Mutations in a nanobody designed against a bacterial BrnT family toxin

The target is a bacterial BrnT family toxin with the sequence: MANLRWTWNDDKNKTNKLKHGLGFETAKLVFNDPLADSRRDPFPNEERWQTVSLAGYVIIFVVHTSPEYESENGEIIGRIISARKATKYERRAYEEGHF

The starting binder is a nanobody, numbered sequentially rather than by an antibody scheme: QVQLQESGGGLVQAGGSLRLSCAASGSDFSFALMGWYRQAPGKLRELVAAILVNGITIYADSVKGRFTISRDNAKNTVYLQMNSLKAEDTAVYYCNAQYLTLEGTDEYWGQGTQVTVSS

Folding the sequences together gives this model.
Amino acid sequence: MANLRWTWNDDKNKTNKLKHGLGFETAKLVFNDPLADSRRDPFPNEERWQTVSLAGYVIIFVVHTSPEYESENGEIIGRIISARKATKYERRAYEEGHF
Amino acid sequence: QVQLQESGGGLVQAGGSLRLSCAASGSDFSFALMGWYRQAPGKLRELVAAILVNGITIYADSVKGRFTISRDNAKNTVYLQMNSLKAEDTAVYYCNAQYLTLEGTDEYWGQGTQVTVSS
Repeated sequence: MANLRWTWNDDKNKTNKLKHGLGFETAKLVFNDPLADSRRDPFPNEERWQTVSLAGYVIIFVVHTSPEYESENGEIIGRIISARKATKYERRAYEEGHF
Repeated sequence: QVQLQESGGGLVQAGGSLRLSCAASGSDFSFALMGWYRQAPGKLRELVAAILVNGITIYADSVKGRFTISRDNAKNTVYLQMNSLKAEDTAVYYCNAQYLTLEGTDEYWGQGTQVTVSS
């Protein structure tokens, strides 16, 4: 059974909560939004994505890795790097369906 | 009650192509991570391909460049296009749906469809 699991650095989650008022526990739920849109993040040496999505009443912007299959555990594991409210431009991109 | 039904399996010659379909009922699978897994006799079930809610795809190394997963949310259906088939692709193929929750995942499996690749 290969279950999708989102992980994160606990210290980054604490910092993200202090800075943005948003925990990664809540941010992972963006992956339940079928209208979410994603584009490659330009960070080197690791495949990362930027995803805009509706979480409750607020559109948020999440940076995360591409999930990978771990054959030893049978898990699909992704990592959340940061999460914040979408900017006006990013919210417009979500609403128009082209991020 | 979520139900998944696979179709499109069968016997095919090596080098050939096959398209699997998985139709979901009882829930809107546009909210689910959808995947294809396979199991050959005497082997562990392994991931073949998965597609996230937002469209990001994941492939096992053994099928990259040969298989393509896609979804049609309007039809509540996921597909696996299998090209350049090899004997080692012979297995029962299972459709899987996972719904992410705050506490974990809700997971559902189809009954499987046999794919047999002859040389």

All structures and binding effects described here are computed predictions, and none is measured.

The first variant carries L100N in CDR3 and scores level with the starting design, which remains the reference. The leucine lies against target K28 and hydrogen bonds to target N32 through its backbone. Asparagine gives up the K28 contact but still bonds to N32, suggesting that the packing against K28 is dispensable.

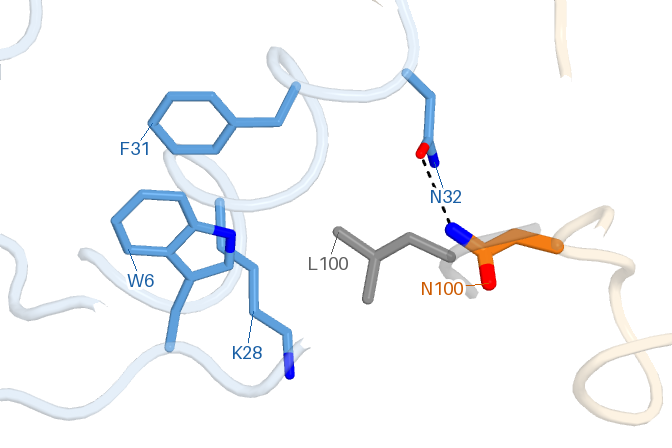
Binder mutation L100N, with the old side chain in gray, the new one in orange and target W6, K28, F31 and N32 in blue. Throughout, dashed lines are the polar contacts of just the one model drawn; only those that persist from model to model count as bonds in the text.

Combining F31Y, L52R, I56T and L100F gives a large predicted loss. In the reference, these hydrophobic side chains meet target P34, P67, W49 and K28, respectively. The variant cannot be placed reliably on the target, so there are no new contacts to interpret, and no single mutation can be blamed.

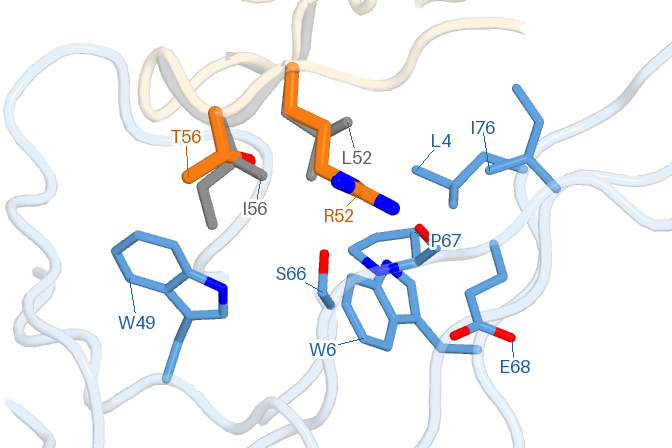
L52R and I56T, with the variant laid onto the reference pose near target W6, W49, P67 and I76.

With L102F in CDR3, computed binding is essentially unchanged, and the mutation is not kept. Leucine and phenylalanine both rest on target L29, and binder L100 adds a contact with target N32. This helical surface appears to accept either hydrophobic side chain without rewarding the larger one.

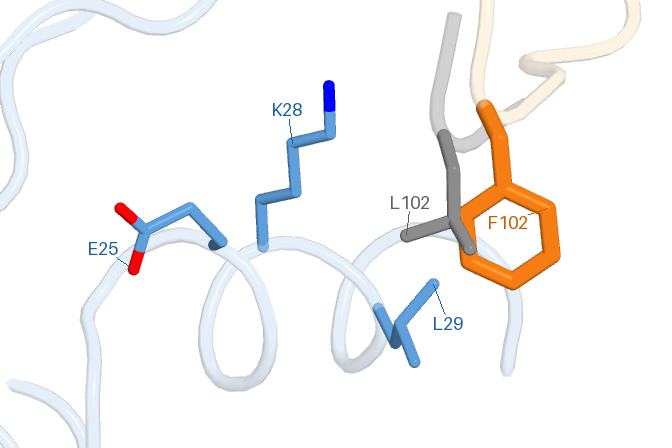
L102F beside target E25, K28 and L29.

G55K in CDR2 has a positive predicted effect, and the variant becomes the reference. Glycine makes no stable contact, whereas lysine hydrogen bonds to the backbone of target P34. Elsewhere, binder L100 gains contact with target N32, and binder N54 loses its packing against target A36. The gain plausibly comes from the reach of lysine, which carries a hydrogen bond donor to a carbonyl that glycine leaves unused.

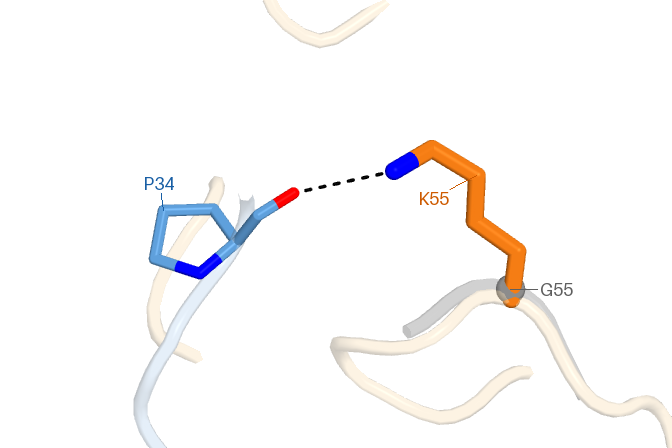
G55K beside target P34.

Y99H in CDR3 produces a large predicted gain and is carried forward. Tyrosine has no lasting contact with the target, while histidine sits against target N32, a helical residue. The surrounding interface also adjusts: binder A32 meets target F31, and binder N54 packs against target A36 and S38. In exchange, binder F31, L47 and L100 lose packing against target P34, I76 and N32, respectively. The smaller ring may let the loops settle more favorably, so the benefit need not come from one contact alone.

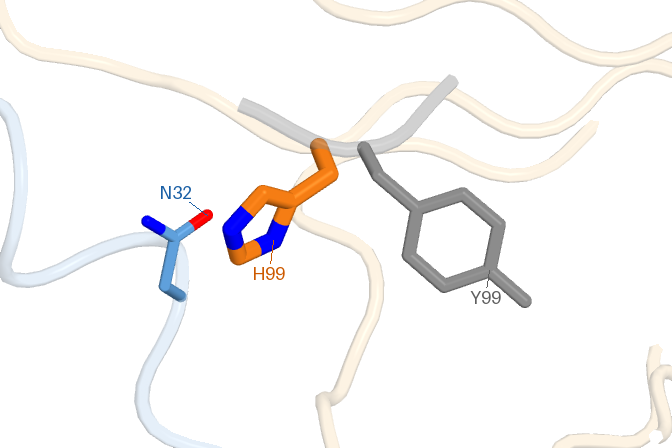
Y99H beside target N32.

The variant with L33R, L52F, N96L and E107L scores far below the reference. Binder L33 and L52 originally contact target L4 and P67, while N96 and E107 only graze the target's N-terminus. No dependable binding pose emerges for the variant. Charge or extra bulk at the two leucine sites could disrupt nonpolar packing, but the mutations are not tested separately.

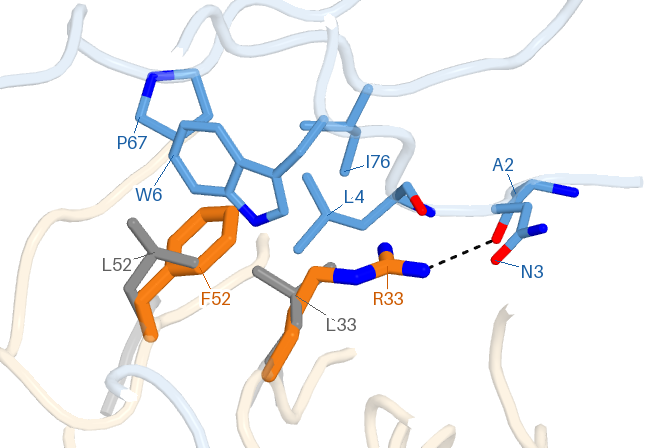
L52F and L33R with target residues including L4, W6, P67 and I76.

When F31L, N96S, L100I and G104T are made together, computed binding goes down, and the set is dropped. Binder I100 keeps the leucine's contact with target L4 and its backbone bond to target N32, and also reaches target K28. The other mutated positions have at most marginal contacts before and after. Binder I58 gains target I76, but binder H99 loses its packing against target N32, which may contribute to the decline.

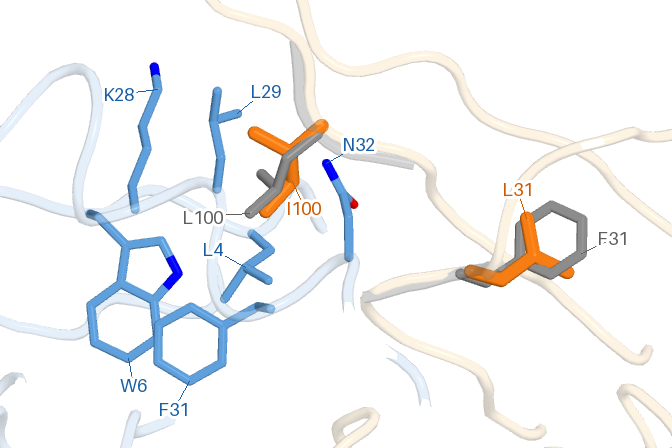
Binder L100I and F31L with target L4, W6, K28, L29, F31 and N32.

For F31K, L100F, G104S and T105V, the predicted effect is strongly negative. Binder K31 reaches target P34 and the backbone of target A36, but F100 only brushes target L4 and N32 and lacks the backbone hydrogen bond. Binder positions 104 and 105 lose their faint contacts. The whole pose shifts, separating binder A32 from target F31 and binder L52 from target P67. The new contacts apparently do not make up for the disturbed arrangement.

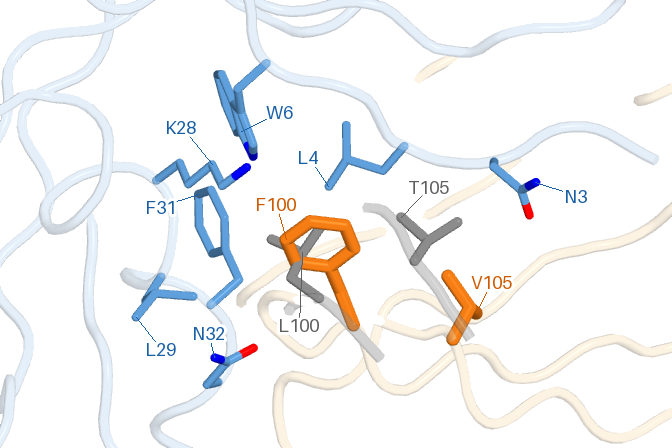
L100F and T105V with target residues including N3, L4, W6 and N32.

Q98N in CDR3 brings neither a predicted gain nor a loss, and the reference stays as it is. Both amides hydrogen bond to the backbone of target A2 and L4, while packing moves from target N3 to L4. The target's N-terminal backbone seems accessible to an amide of either length.

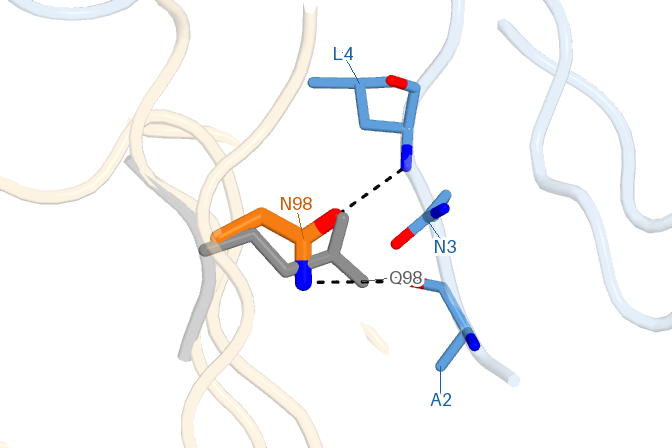
Q98N beside target A2, N3 and L4.

Together, L33R, N54D, H99Y and G104E are expected to give a much weaker binder. In the reference, binder N54 hydrogen bonds to target S38 and T51 and lies against target F31 and A36; aspartate keeps none of these contacts. Binder R33 and Y99 still meet target L4 and N32, respectively, and E104 has no stable partner. A salt bridge forms between binder K55 and target D37, but binder V53 leaves target D33 and P34, and binder L100 leaves target L4. Reversing the favorable Y99H mutation probably contributes, though its share is unknown.

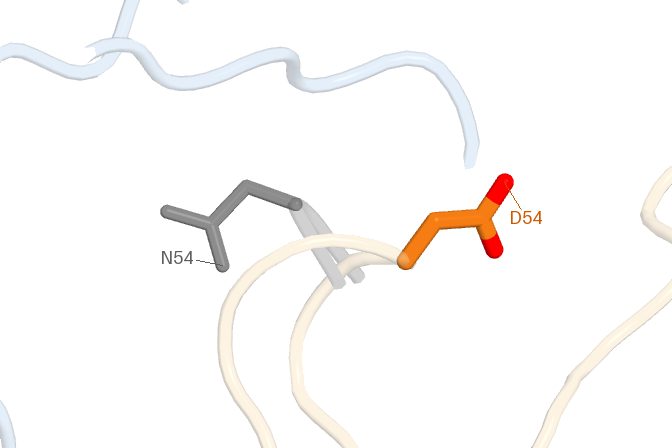
N54D, with the old binder laid onto the new pose and no target residue close enough to be drawn.

L100G alone scores below the reference. The backbone hydrogen bond to target N32 survives, but the contact with target L4 disappears with the side chain. Since asparagine is tolerated here in the starting design, the position may need some side chain rather than leucine specifically, either to fill space or to limit the loop flexibility that glycine allows.

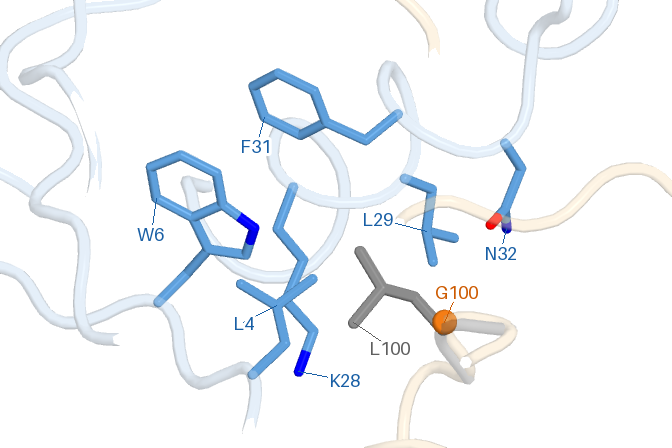
L100G with target residues including L4, W6, F31 and N32.

With D28T, N54P, Q98N and E107S, computed binding goes up, and all four mutations enter the reference. Binder S107 hydrogen bonds to target N3, which the longer glutamate only skims. Binder N98 retains the bonds to the backbone of target A2 and L4, and position 28 stays out of contact. Proline gives up all the contacts of N54, and neighboring V53 loses target F31, D33 and P34. However, binder K55 now forms a salt bridge with target D37 and bonds to the backbone of target S38, and binder L33 reaches target I76. Proline may reshape CDR2 in favor of the lysine, but only Q98N has been examined alone, and it is neutral.

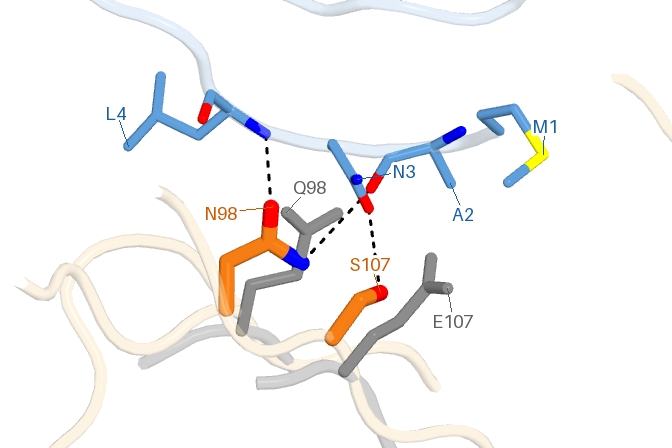
Q98N and E107S beside target M1, A2, N3 and L4.

The combination of L33Y, I56L, H99R and L100Y results in a predicted loss. Both tyrosines hydrogen bond to the backbone of target L4, and Y100 also bonds to target W6 and lies against target W6, K28 and F31. Binder L56 stays on target W49. Against this, R99 lacks the histidine's hydrogen bond to target N32, binder L52 leaves target P67, and binder N98 loses target A2 and N3. The added rings may win their contacts at the expense of existing ones.

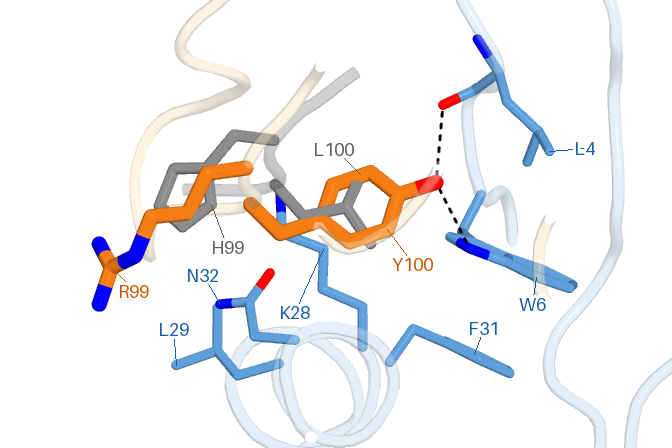
L100Y and H99R with target L4, W6, K28, L29, F31 and N32.

On its own, L52R in CDR2 has a negative predicted effect. Leucine occupies a nonpolar patch formed by target W6, F31 and P67. Arginine keeps only F31 of these and hydrogen bonds to target S38 and T51. Farther away, binder N98 loses target A2 and N3, and binder W109 loses target A2. The new bonds probably do not repay the lost packing and the cost of placing a charge in hydrophobic surroundings.

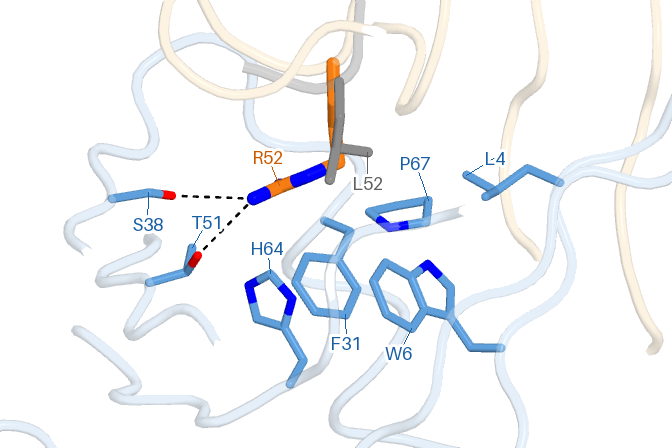
L52R with target residues including W6, F31, S38, T51 and P67.

Introducing N98W, L100W, T101Y and T105S into CDR3 sends computed binding sharply down. Both tryptophans still lie against the target, but W98 does not make the asparagine's bonds to the backbone of target A2 and L4. Binder Y101 loses the backbone bond to target K28, and S105 loses the threonine's contact with target N3 and its bond to the target L4 backbone. Taken together, the changes suggest that aromatic bulk is a poor substitute for this loop's hydrogen bonds.

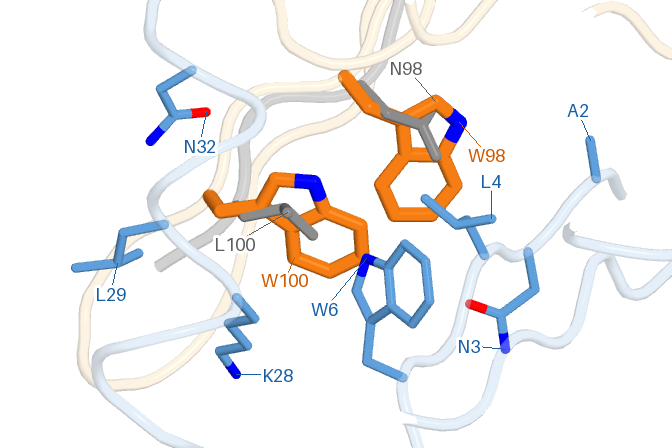
L100W and N98W with target residues including A2, N3, L4, W6 and N32.

I58V in CDR2 scores about the same as the reference and is not adopted. Isoleucine contacts target P67 and I76, whereas the shorter valine only grazes target P67 and Y69. The reduced packing has no evident cost, which suggests that it contributes little.

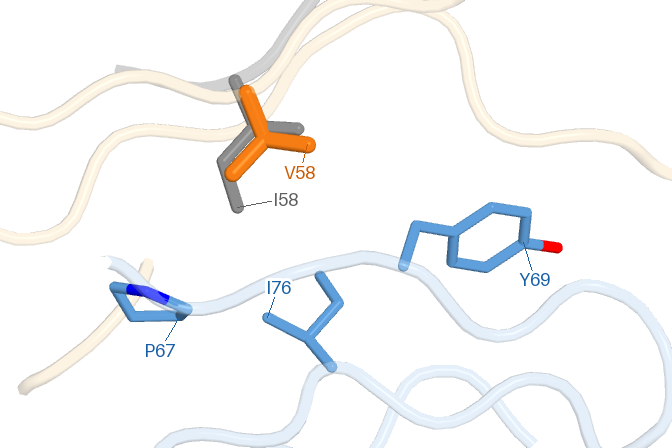
I58V beside target P67, Y69 and I76.

The predicted effect of L102Y is neutral, so leucine stays. Tyrosine trades the contact with target L29 for one with target E25, and its backbone hydrogen bonds to target K28. As with phenylalanine, a different fit along this helix appears to serve about equally well.

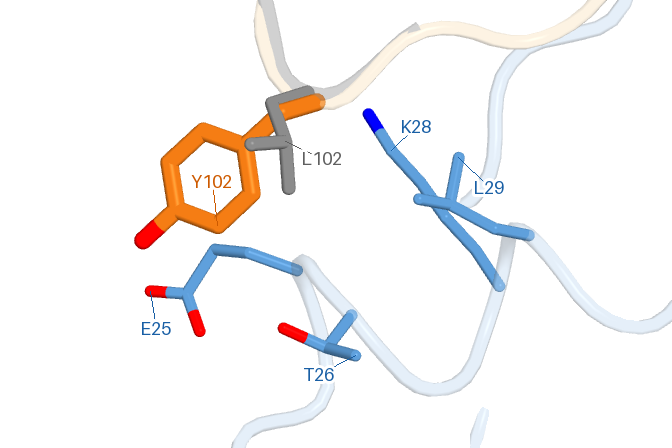
L102Y beside target E25, T26, K28 and L29.

H99R by itself leaves computed binding about where it is, and the reference retains histidine. Arginine lies against target N32 without the histidine's hydrogen bond, while binder L100 gains contact with target F31. That bond therefore seems inessential, and small size alone cannot explain the advantage of histidine over tyrosine.

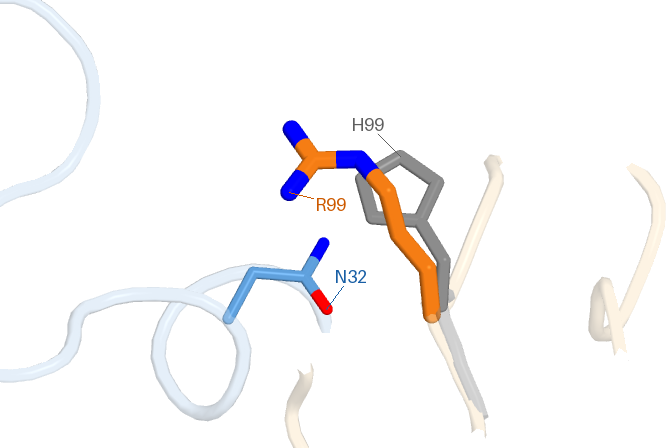
H99R beside target N32.

The best design carries D28T, N54P, G55K, Q98N, Y99H and E107S. It scores far above the starting design, and its interface is predicted with confidence. Its sequence is: QVQLQESGGGLVQAGGSLRLSCAASGSTFSFALMGWYRQAPGKLRELVAAILVPKITIYADSVKGRFTISRDNAKNTVYLQMNSLKAEDTAVYYCNANHLTLEGTDSYWGQGTQVTVSS

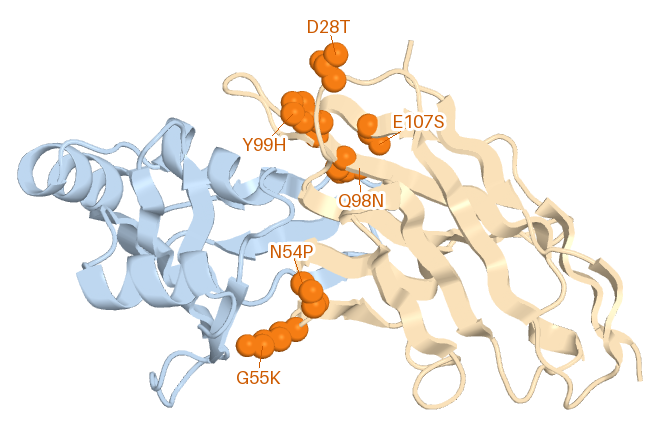
The final complex, with the target in pale blue, the binder in pale orange and side chains that differ from the start as orange spheres.

The predictions favor a binder whose CDR3 engages both the target's N-terminal segment and the helix bearing K28 and N32. An amide at binder position 98, either asparagine or glutamine, bonds to the backbone of target A2 and L4, supported in the final design by the small hydroxyl residues T105 and S107. Binder position 99 faces target N32, where histidine is strongly preferred to tyrosine and arginine does about as well as histidine. Position 100 suits a medium side chain such as leucine, which covers target L4 and W6 while its backbone bonds to target N32.

In the other loops, the predictions favor leucine at binder position 52, against target W6, F31 and P67, and lysine at 55, within reach of target D37 and the nearby backbone. Binder L33 and I56 add nonpolar contacts with target L4 and W49, respectively, although neither is varied alone. Binder position 58 tolerates valine, and 102 accepts aromatic rings. The predictions disfavor arginine at 52, tyrosine at 99 and glycine at 100. Aromatic residues at 98 or 100 and arginine at 33 also warrant caution, though they appear only alongside other mutations. New contacts that displace the established packing and backbone hydrogen bonds of CDR3 or L52 are generally not expected to improve binding.